# Nanobody variants against the N-terminal domain of human glutathione S-transferase theta-2

The starting design was a 121-residue nanobody (VHH) that the model could not seat reliably anywhere on its target, the GST N-terminal domain of human glutathione S-transferase theta-2. All structures and binding outcomes here came from computation, and none was measured.

Target sequence: GLELFLDLVSQPSRAVYIFAKKNGIPLELRTVDLVKGQHKSKEFLQINSLGKLPTLKDGDFILTESSAILIYLSCKYQTPD

Starting binder sequence: EVQLVESGGGLVQPGRSLTLSCAASGFTVSTWLMTWYRQAPGKQRELVAFILKRATYYADSVKGRFTISRDNAKNSIYLQMNSLRPEDTALYYCAAFDPNDLSPSGPRQYWGQGTQVTVSS

The predicted pose of the binder on its target:
């Protein structure tokens, strides 16, 4: 499935979340608590070794950087020509 | 069978330009997510640029210096690298992903073998 790792305290995470919600994109949200340092936990670093949010996981495909994620989702679900 | 073959790497001086090519077979590049990644020694593989339909993306470290393009007639993508710096030294990979692959495990990932770019005097 399609998973978005995020913390809504960060603006890049909010941008991806708002885009997905406005466009009905079915994302499974995985909260990663920046204040508690969960973005640097062993569990999250196995997903994104840079420990950055937001991170999109599409099965085995991992995509970071909010602008890259937005382009990917736009094409996968909202397909501009 | 899907294949990606990178070429165009080499040794260049700082400030010069280099064009990488990725020839694809077994699918049509026009509709897939076509990407360039790079991996410097001792570092993690990082996304450099991608092209998907009409959209392009560039990592901040290369924005304004690198340009990705696609030639549908040659079923190929290119990375034009201008104003090269020593920190651009890396093994550059072409990768391809079908964004319409809705498998629970995500889109299948196809990778080339890489082409070495070395920027030094």
């Amino acid at each position: 499935g399609l998973e978005l790792f995020l913390d809504l305290v960060s603006q890049p995470s909010r941008a991806v979340y708002i885009f997905a919600k406005k466009n009905g994109i079915p994302l499974e949200l995985r909260t990663v608590d920046l204040v508690k340092g969960q973005h640097k936990s062993k569990e999250f670093l196995q997903i994104n070794s840079l420990g950055k949010l937001p991170t999109l996981k599409d099965g085995d495909f991992i995509l970071t950087e909010s602008s890259a994620i937005l382009i990917y989702l736009s094409c996968k679900y909202q397909t501009p020509d | 069978e899907v294949q990606l073959v990178e070429s165009g790497g080499g040794l260049v001086q700082p400030g010069r330009s280099l064009t990488l090519s990725c020839a694809a077979s077994g699918f049509t590049v026009s509709t897939w997510l076509m990407t360039w990644y790079r991996q410097a020694p001792g570092k993690q593989r990082e996304l450099v640029a991608f092209i998907l339909k009409r959209a392009t993306y560039y990592a901040d470290s290369v924005k304004g210096r690198f340009t990705i393009s696609r030639d549908n007639a040659k079923n190929s993508i290119y990375l034009q690298m201008n104003s090269l710096r020593p920190e651009d030294t890396a093994l550059y990979y072409c990768a391809a992903f079908d964004p319409n692959d809705l498998s629970p495990s995500g889109p299948r990932q196809y990778w080339g073998q890489g082409t070495q770019v070395t920027v030094s005097s």

Residues are numbered sequentially along each chain, not by an antibody scheme. Each variant was built on and compared with the baseline, the best design up to that point.

## Variant 1: Y57N

Binder Y57, in CDR2, had no assignable target partner and was replaced with the smaller, polar asparagine. By the model, the variant was as unlikely to bind as the start. Its placement remained uncertain, leaving no contacts to interpret, and the replacement was dropped.

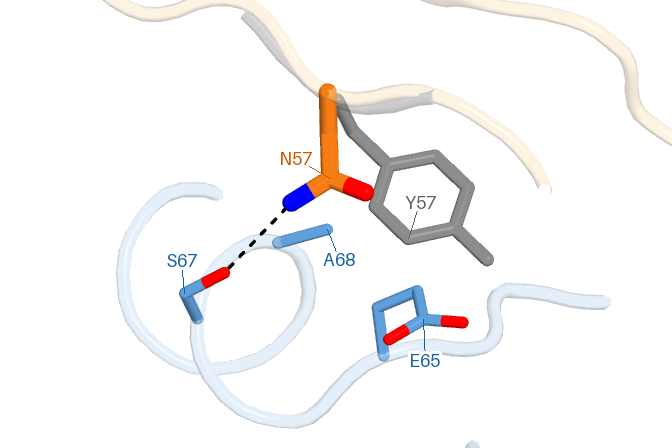
Y57N near target E65, S67 and A68, with the old binder laid onto the new pose, the old side chain in gray, the new one in orange and target residues in blue. Dashes in these pictures mark polar contacts in a single prediction; only those that persist from model to model count as bonds in the text.

## Variant 2: G106L

In CDR3, binder G106, also without a defined partner, became leucine, adding a hydrophobic side chain at a flexible position. Predicted binding stayed just as unlikely. The nanobody still found no dependable position, and the baseline was unchanged.

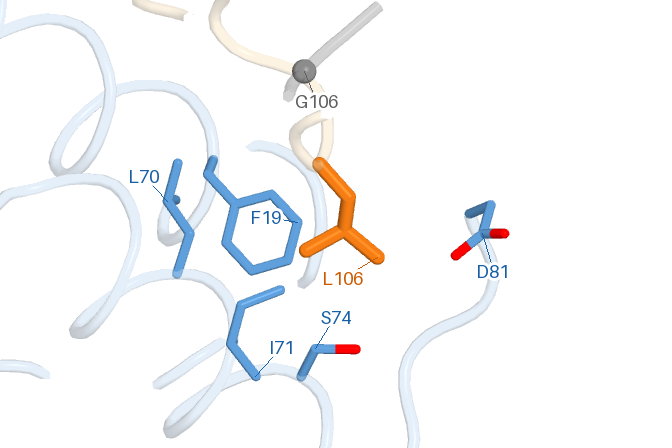
G106L near target F19, L70, I71, S74 and D81, with the old binder laid onto the new pose.

## Variant 3: Q109V

Valine, short and branched, replaced binder Q109, a CDR3 residue whose contacts were unresolved. The model rated this variant about as likely to bind as the baseline. No trustworthy interface emerged, and glutamine stayed.

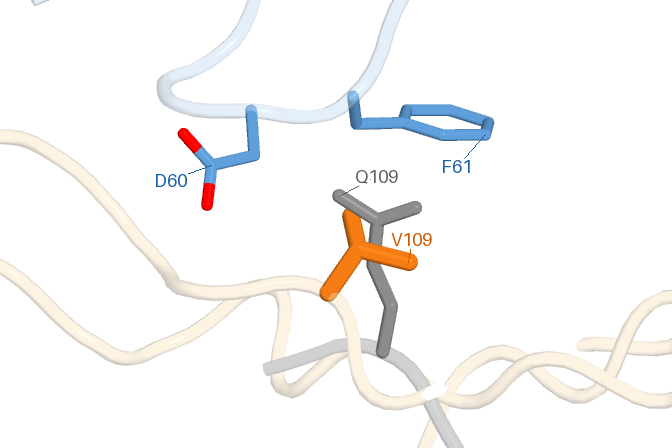
Q109V with target D60 and F61.

## Variant 4: Y57N + G106L

The replacements at binder Y57 and G106, neither of which had known contacts, were combined. The computed prospect of binding was as poor as before. Together they settled the pose no better than either had alone, so the start remained the baseline.

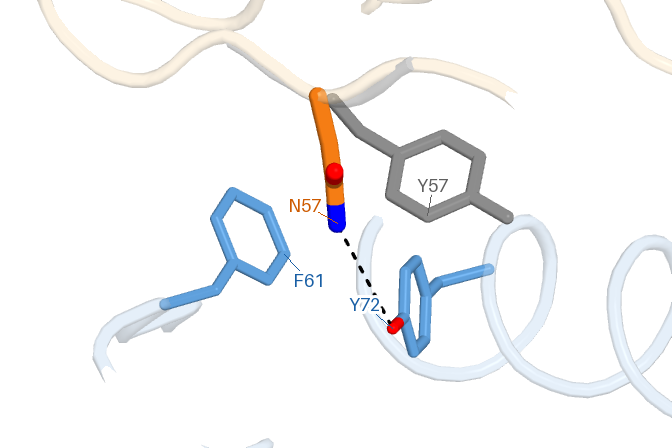
Y57N near target F61 and Y72, with the old binder laid onto the new pose.

## Variant 5: Q109F

Binder Q109, still without an assigned partner, was changed to phenylalanine. Binding remained equally unlikely in the model. Like valine, the aromatic ring left the placement undetermined, and it was not kept.

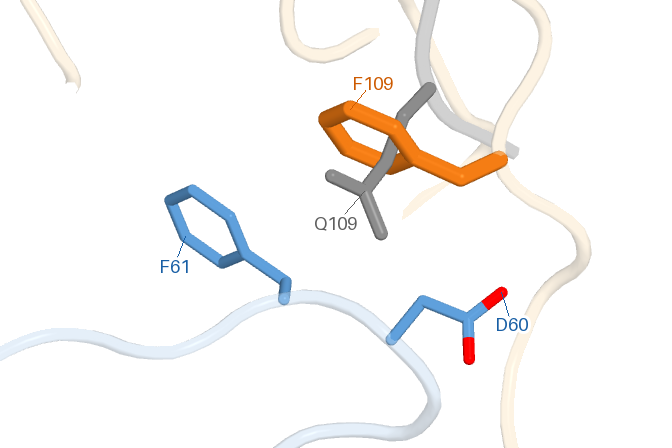
Q109F with target D60 and F61.

## Variant 6: L102E + G106R

Opposite charges entered CDR3, with glutamate for binder L102 and arginine for binder G106. Neither old residue had a defined contact. The variant was far more likely to bind, by the model, and became the baseline.

The nanobody now had an interpretable pose, yet neither E102 nor R106 touched the target consistently, so their contacts did not explain the gain. The replacements may have favored a loop shape that let other residues engage. Neither was tested alone, so the credit belonged to the pair.

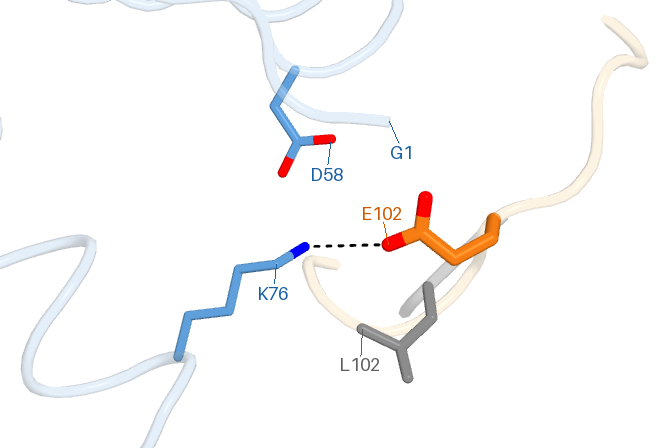
L102E with target G1, D58 and K76.

## Variant 7: K53Q

Binder K53, in CDR2, donated a hydrogen bond to the backbone of target C75, a helix residue. Replacing it with glutamine made predicted binding less likely, and lysine was retained.

Q53 preserved the hydrogen bond and also rested against C75, while binder F97 gained contact with target Y72. The added contacts therefore gave no explanation for the decline. Lysine's positive charge or longer reach may have mattered, since glutamine supplied neither.

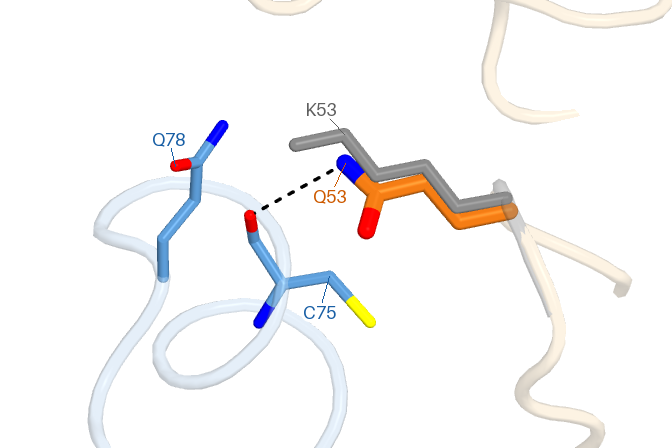
K53Q with target C75 and Q78.

## Variant 8: Y57F + F97R

Binder Y57, which lay against target S67, A68 and I71, lost its hydroxyl to become phenylalanine. Binder F97 in CDR3, which leaned on target strand residues D58 and F61, became arginine. The model judged the pair far less likely to bind, and both were discarded.

The pose became unreliable again, so no new contacts could be assigned. Putting a charge where a ring had met target F61 was a plausible cause, but this variant could not separate that from the change at position 57.

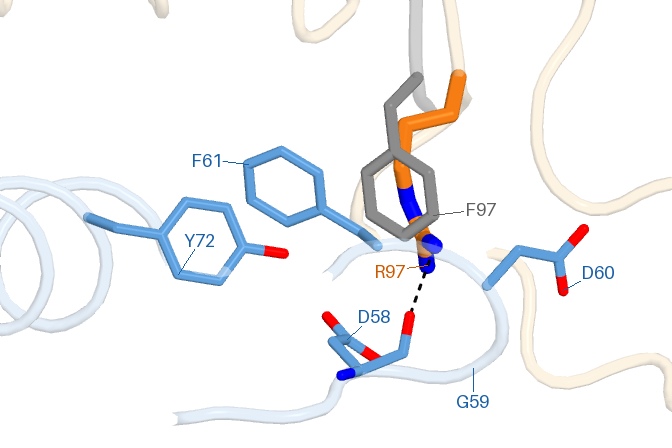
F97R with target D58, G59, D60, F61 and Y72.

## Variant 9: L52M + R108L

Methionine replaced binder L52, a CDR2 residue nestled against target Y72 and C75. Leucine replaced binder R108 in CDR3, which formed a salt bridge with target D58, hydrogen-bonded through its backbone to D60 and sat near the like-charged K76. The modelled likelihood of binding was about the same, and the baseline stood.

M52 kept leucine's partners and also reached target K76, whereas L108 only grazed D60. Binder K53 gained contact with target T79, and binder R106 with G59 and D60. Packing was lost between binder Q44 and target L50, and between binder F50 and target A68. Gains may have offset losses, or the salt bridge may have been worth little so close to a repelling lysine.

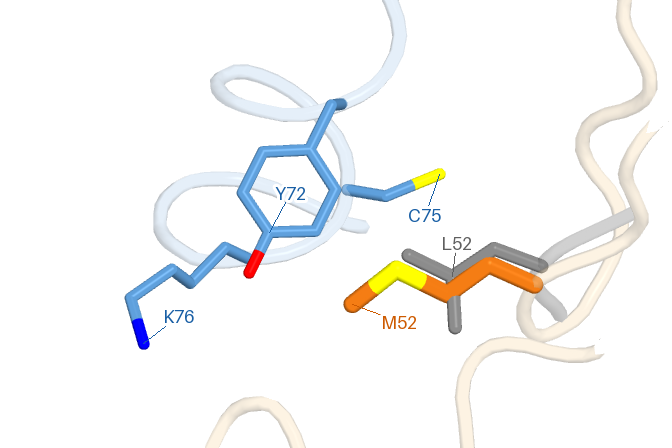
L52M with target Y72, C75 and K76.

## Variant 10: K53L + Q109T

Binder K53, bonded to the backbone of target C75, became leucine. Binder Q109, which touched target F61 and made a backbone hydrogen bond to D60, became threonine. Binding was far less likely by the model, and neither replacement was carried forward.

L53 could not make the side-chain hydrogen bond and merely brushed C75. T109 kept its backbone bond and added a side-chain bond to D60, but left F61. Elsewhere, binder F97 met target Y72 and binder P99 met target K76, while binder Q44 lost its hydrogen bond to target S49. A cost from losing lysine would agree with K53Q, although threonine's share remained unknown.

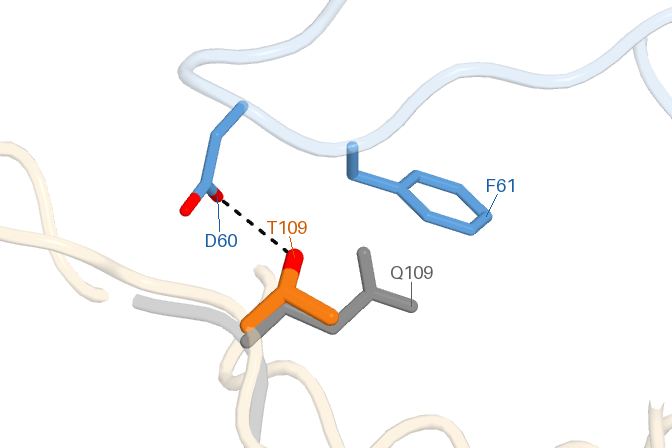
Q109T with target D60 and F61.

## Variant 11: P107K

Binder P107, in CDR3, made only glancing contact with target D60 and was replaced with lysine. This variant was slightly more likely to bind in the model and became the baseline.

K107 likewise only skimmed D60, so direct contacts did not account for the change. A positive charge near the target's acidic D58 and D60 may have helped, as may the release of proline's backbone constraint.

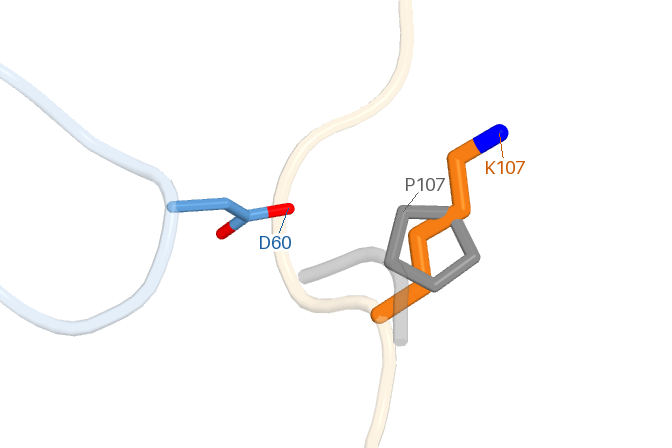
P107K with target D60.

## Variant 12: R54W + R108H

Tryptophan replaced binder R54 in CDR2, which lightly touched target D81. Histidine replaced binder R108, still paired with target D58 and close to K76. The predicted chance of binding fell, and both arginines stayed.

W54 found no consistent partner, and H108 traded the salt bridge for a marginal contact with D60. Binder K53 shifted its hydrogen bond from the backbone of target C75 to that of T79 while resting on C75, and binder F50 gained contact with target Y72. Removing positive charge near acidic residues may have hurt. However, the same salt bridge had been lost without net cost in L52M + R108L, so its loss alone was an unconvincing explanation.

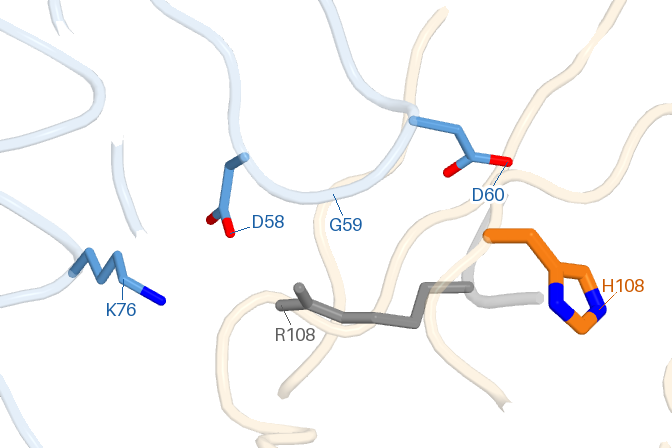
R108H with target D58, G59, D60 and K76.

## Variant 13: F97R

Binder F97, lying against target D58 and F61, was replaced with arginine, this time alone. The model found the variant less likely to bind, and phenylalanine was kept.

R97 still touched both residues, formed salt bridges with target D58 and D60, and hydrogen-bonded to the D58 backbone. Meanwhile, binder P99 lost contact with target Y72, and binder R106 came near the like-charged target K57. Charged groups must shed water to pair, and these new bonds probably did not make up for that cost and for the loss of an aromatic ring beside F61.

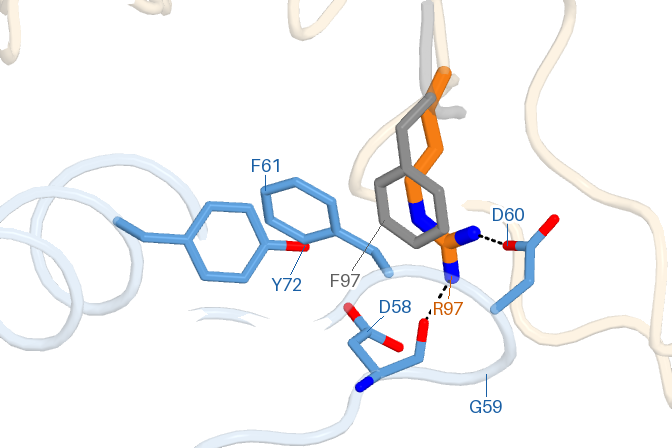
F97R with target D58, G59, D60, F61 and Y72.

## Variant 14: Y57N

Asparagine again replaced binder Y57, which in this baseline contacted target S67, A68 and I71. Modelled binding became slightly more likely, and the replacement was kept.

N57 stayed against A68 and I71 and gave up S67, suggesting that this part of the helix did not need a large ring. The same replacement had done nothing for the starting design, perhaps because it could help only once the nanobody had a settled pose.

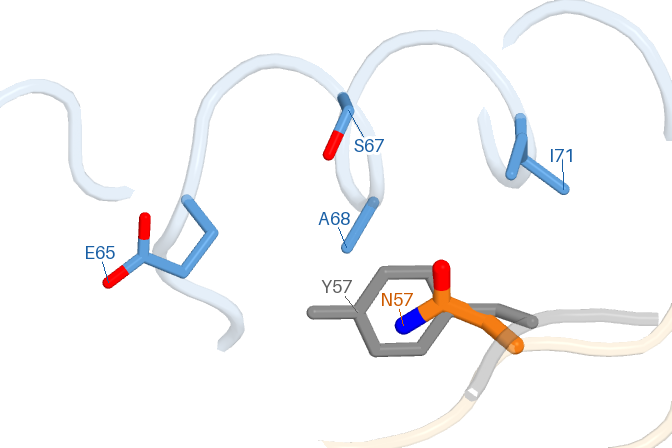
Y57N with target E65, S67, A68 and I71.

## The final design and what the target wants

The best design was variant 14, carrying Y57N + L102E + G106R + P107K. By the model, it was far more likely to bind than the start, although its interface was predicted with only moderate confidence.

Final binder sequence: EVQLVESGGGLVQPGRSLTLSCAASGFTVSTWLMTWYRQAPGKQRELVAFILKRATNYADSVKGRFTISRDNAKNSIYLQMNSLRPEDTALYYCAAFDPNDESPSRKRQYWGQGTQVTVSS

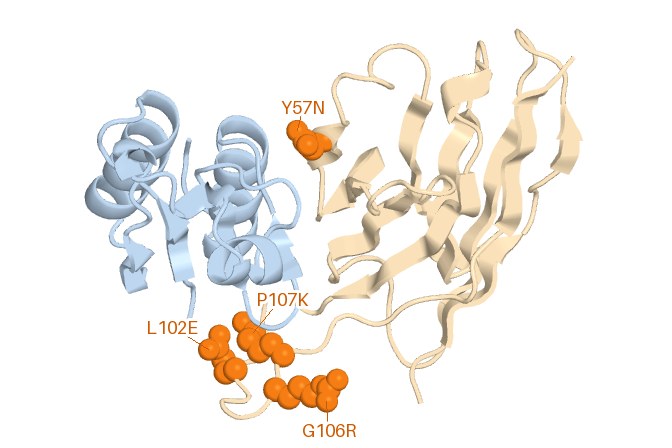
The whole final complex, with the target in pale blue, the binder in pale orange and side chains that differ from the start as orange spheres.

The predictions favor a hydrophobic surface spanning the target's strand at F61 and L63 and its helix from A68 to K76. In the final design, binder L33 covered target F61 and Y72, binder F50 met L63 and I71, and binder L52 met Y72 and C75. Binder F97 lay on D58 and F61, and binder P99 rested on Y72 and K76, with a backbone hydrogen bond to the latter. A small polar residue sufficed at binder position 57.

Polar contacts bordered this surface. Binder Q44 hydrogen-bonded to target S49, binder K53 to the C75 backbone, and the backbone of binder Q109 to D60. Binder K107, only marginally engaged when introduced, now formed a salt bridge with target D58, touched G59 and paired backbone to backbone with D60, despite lying near K76.

The predictions thus favor phenylalanine at binder position 97, lysine at 53, and E102 with R106 kept together, with slight preferences for lysine at 107 and asparagine at 57. They argue against arginine at 97, uncharged replacements at 53 and the pair R54W + R108H. Extra contacts alone were a poor guide, since variants that gained packing or salt bridges could still be less likely to bind in the model.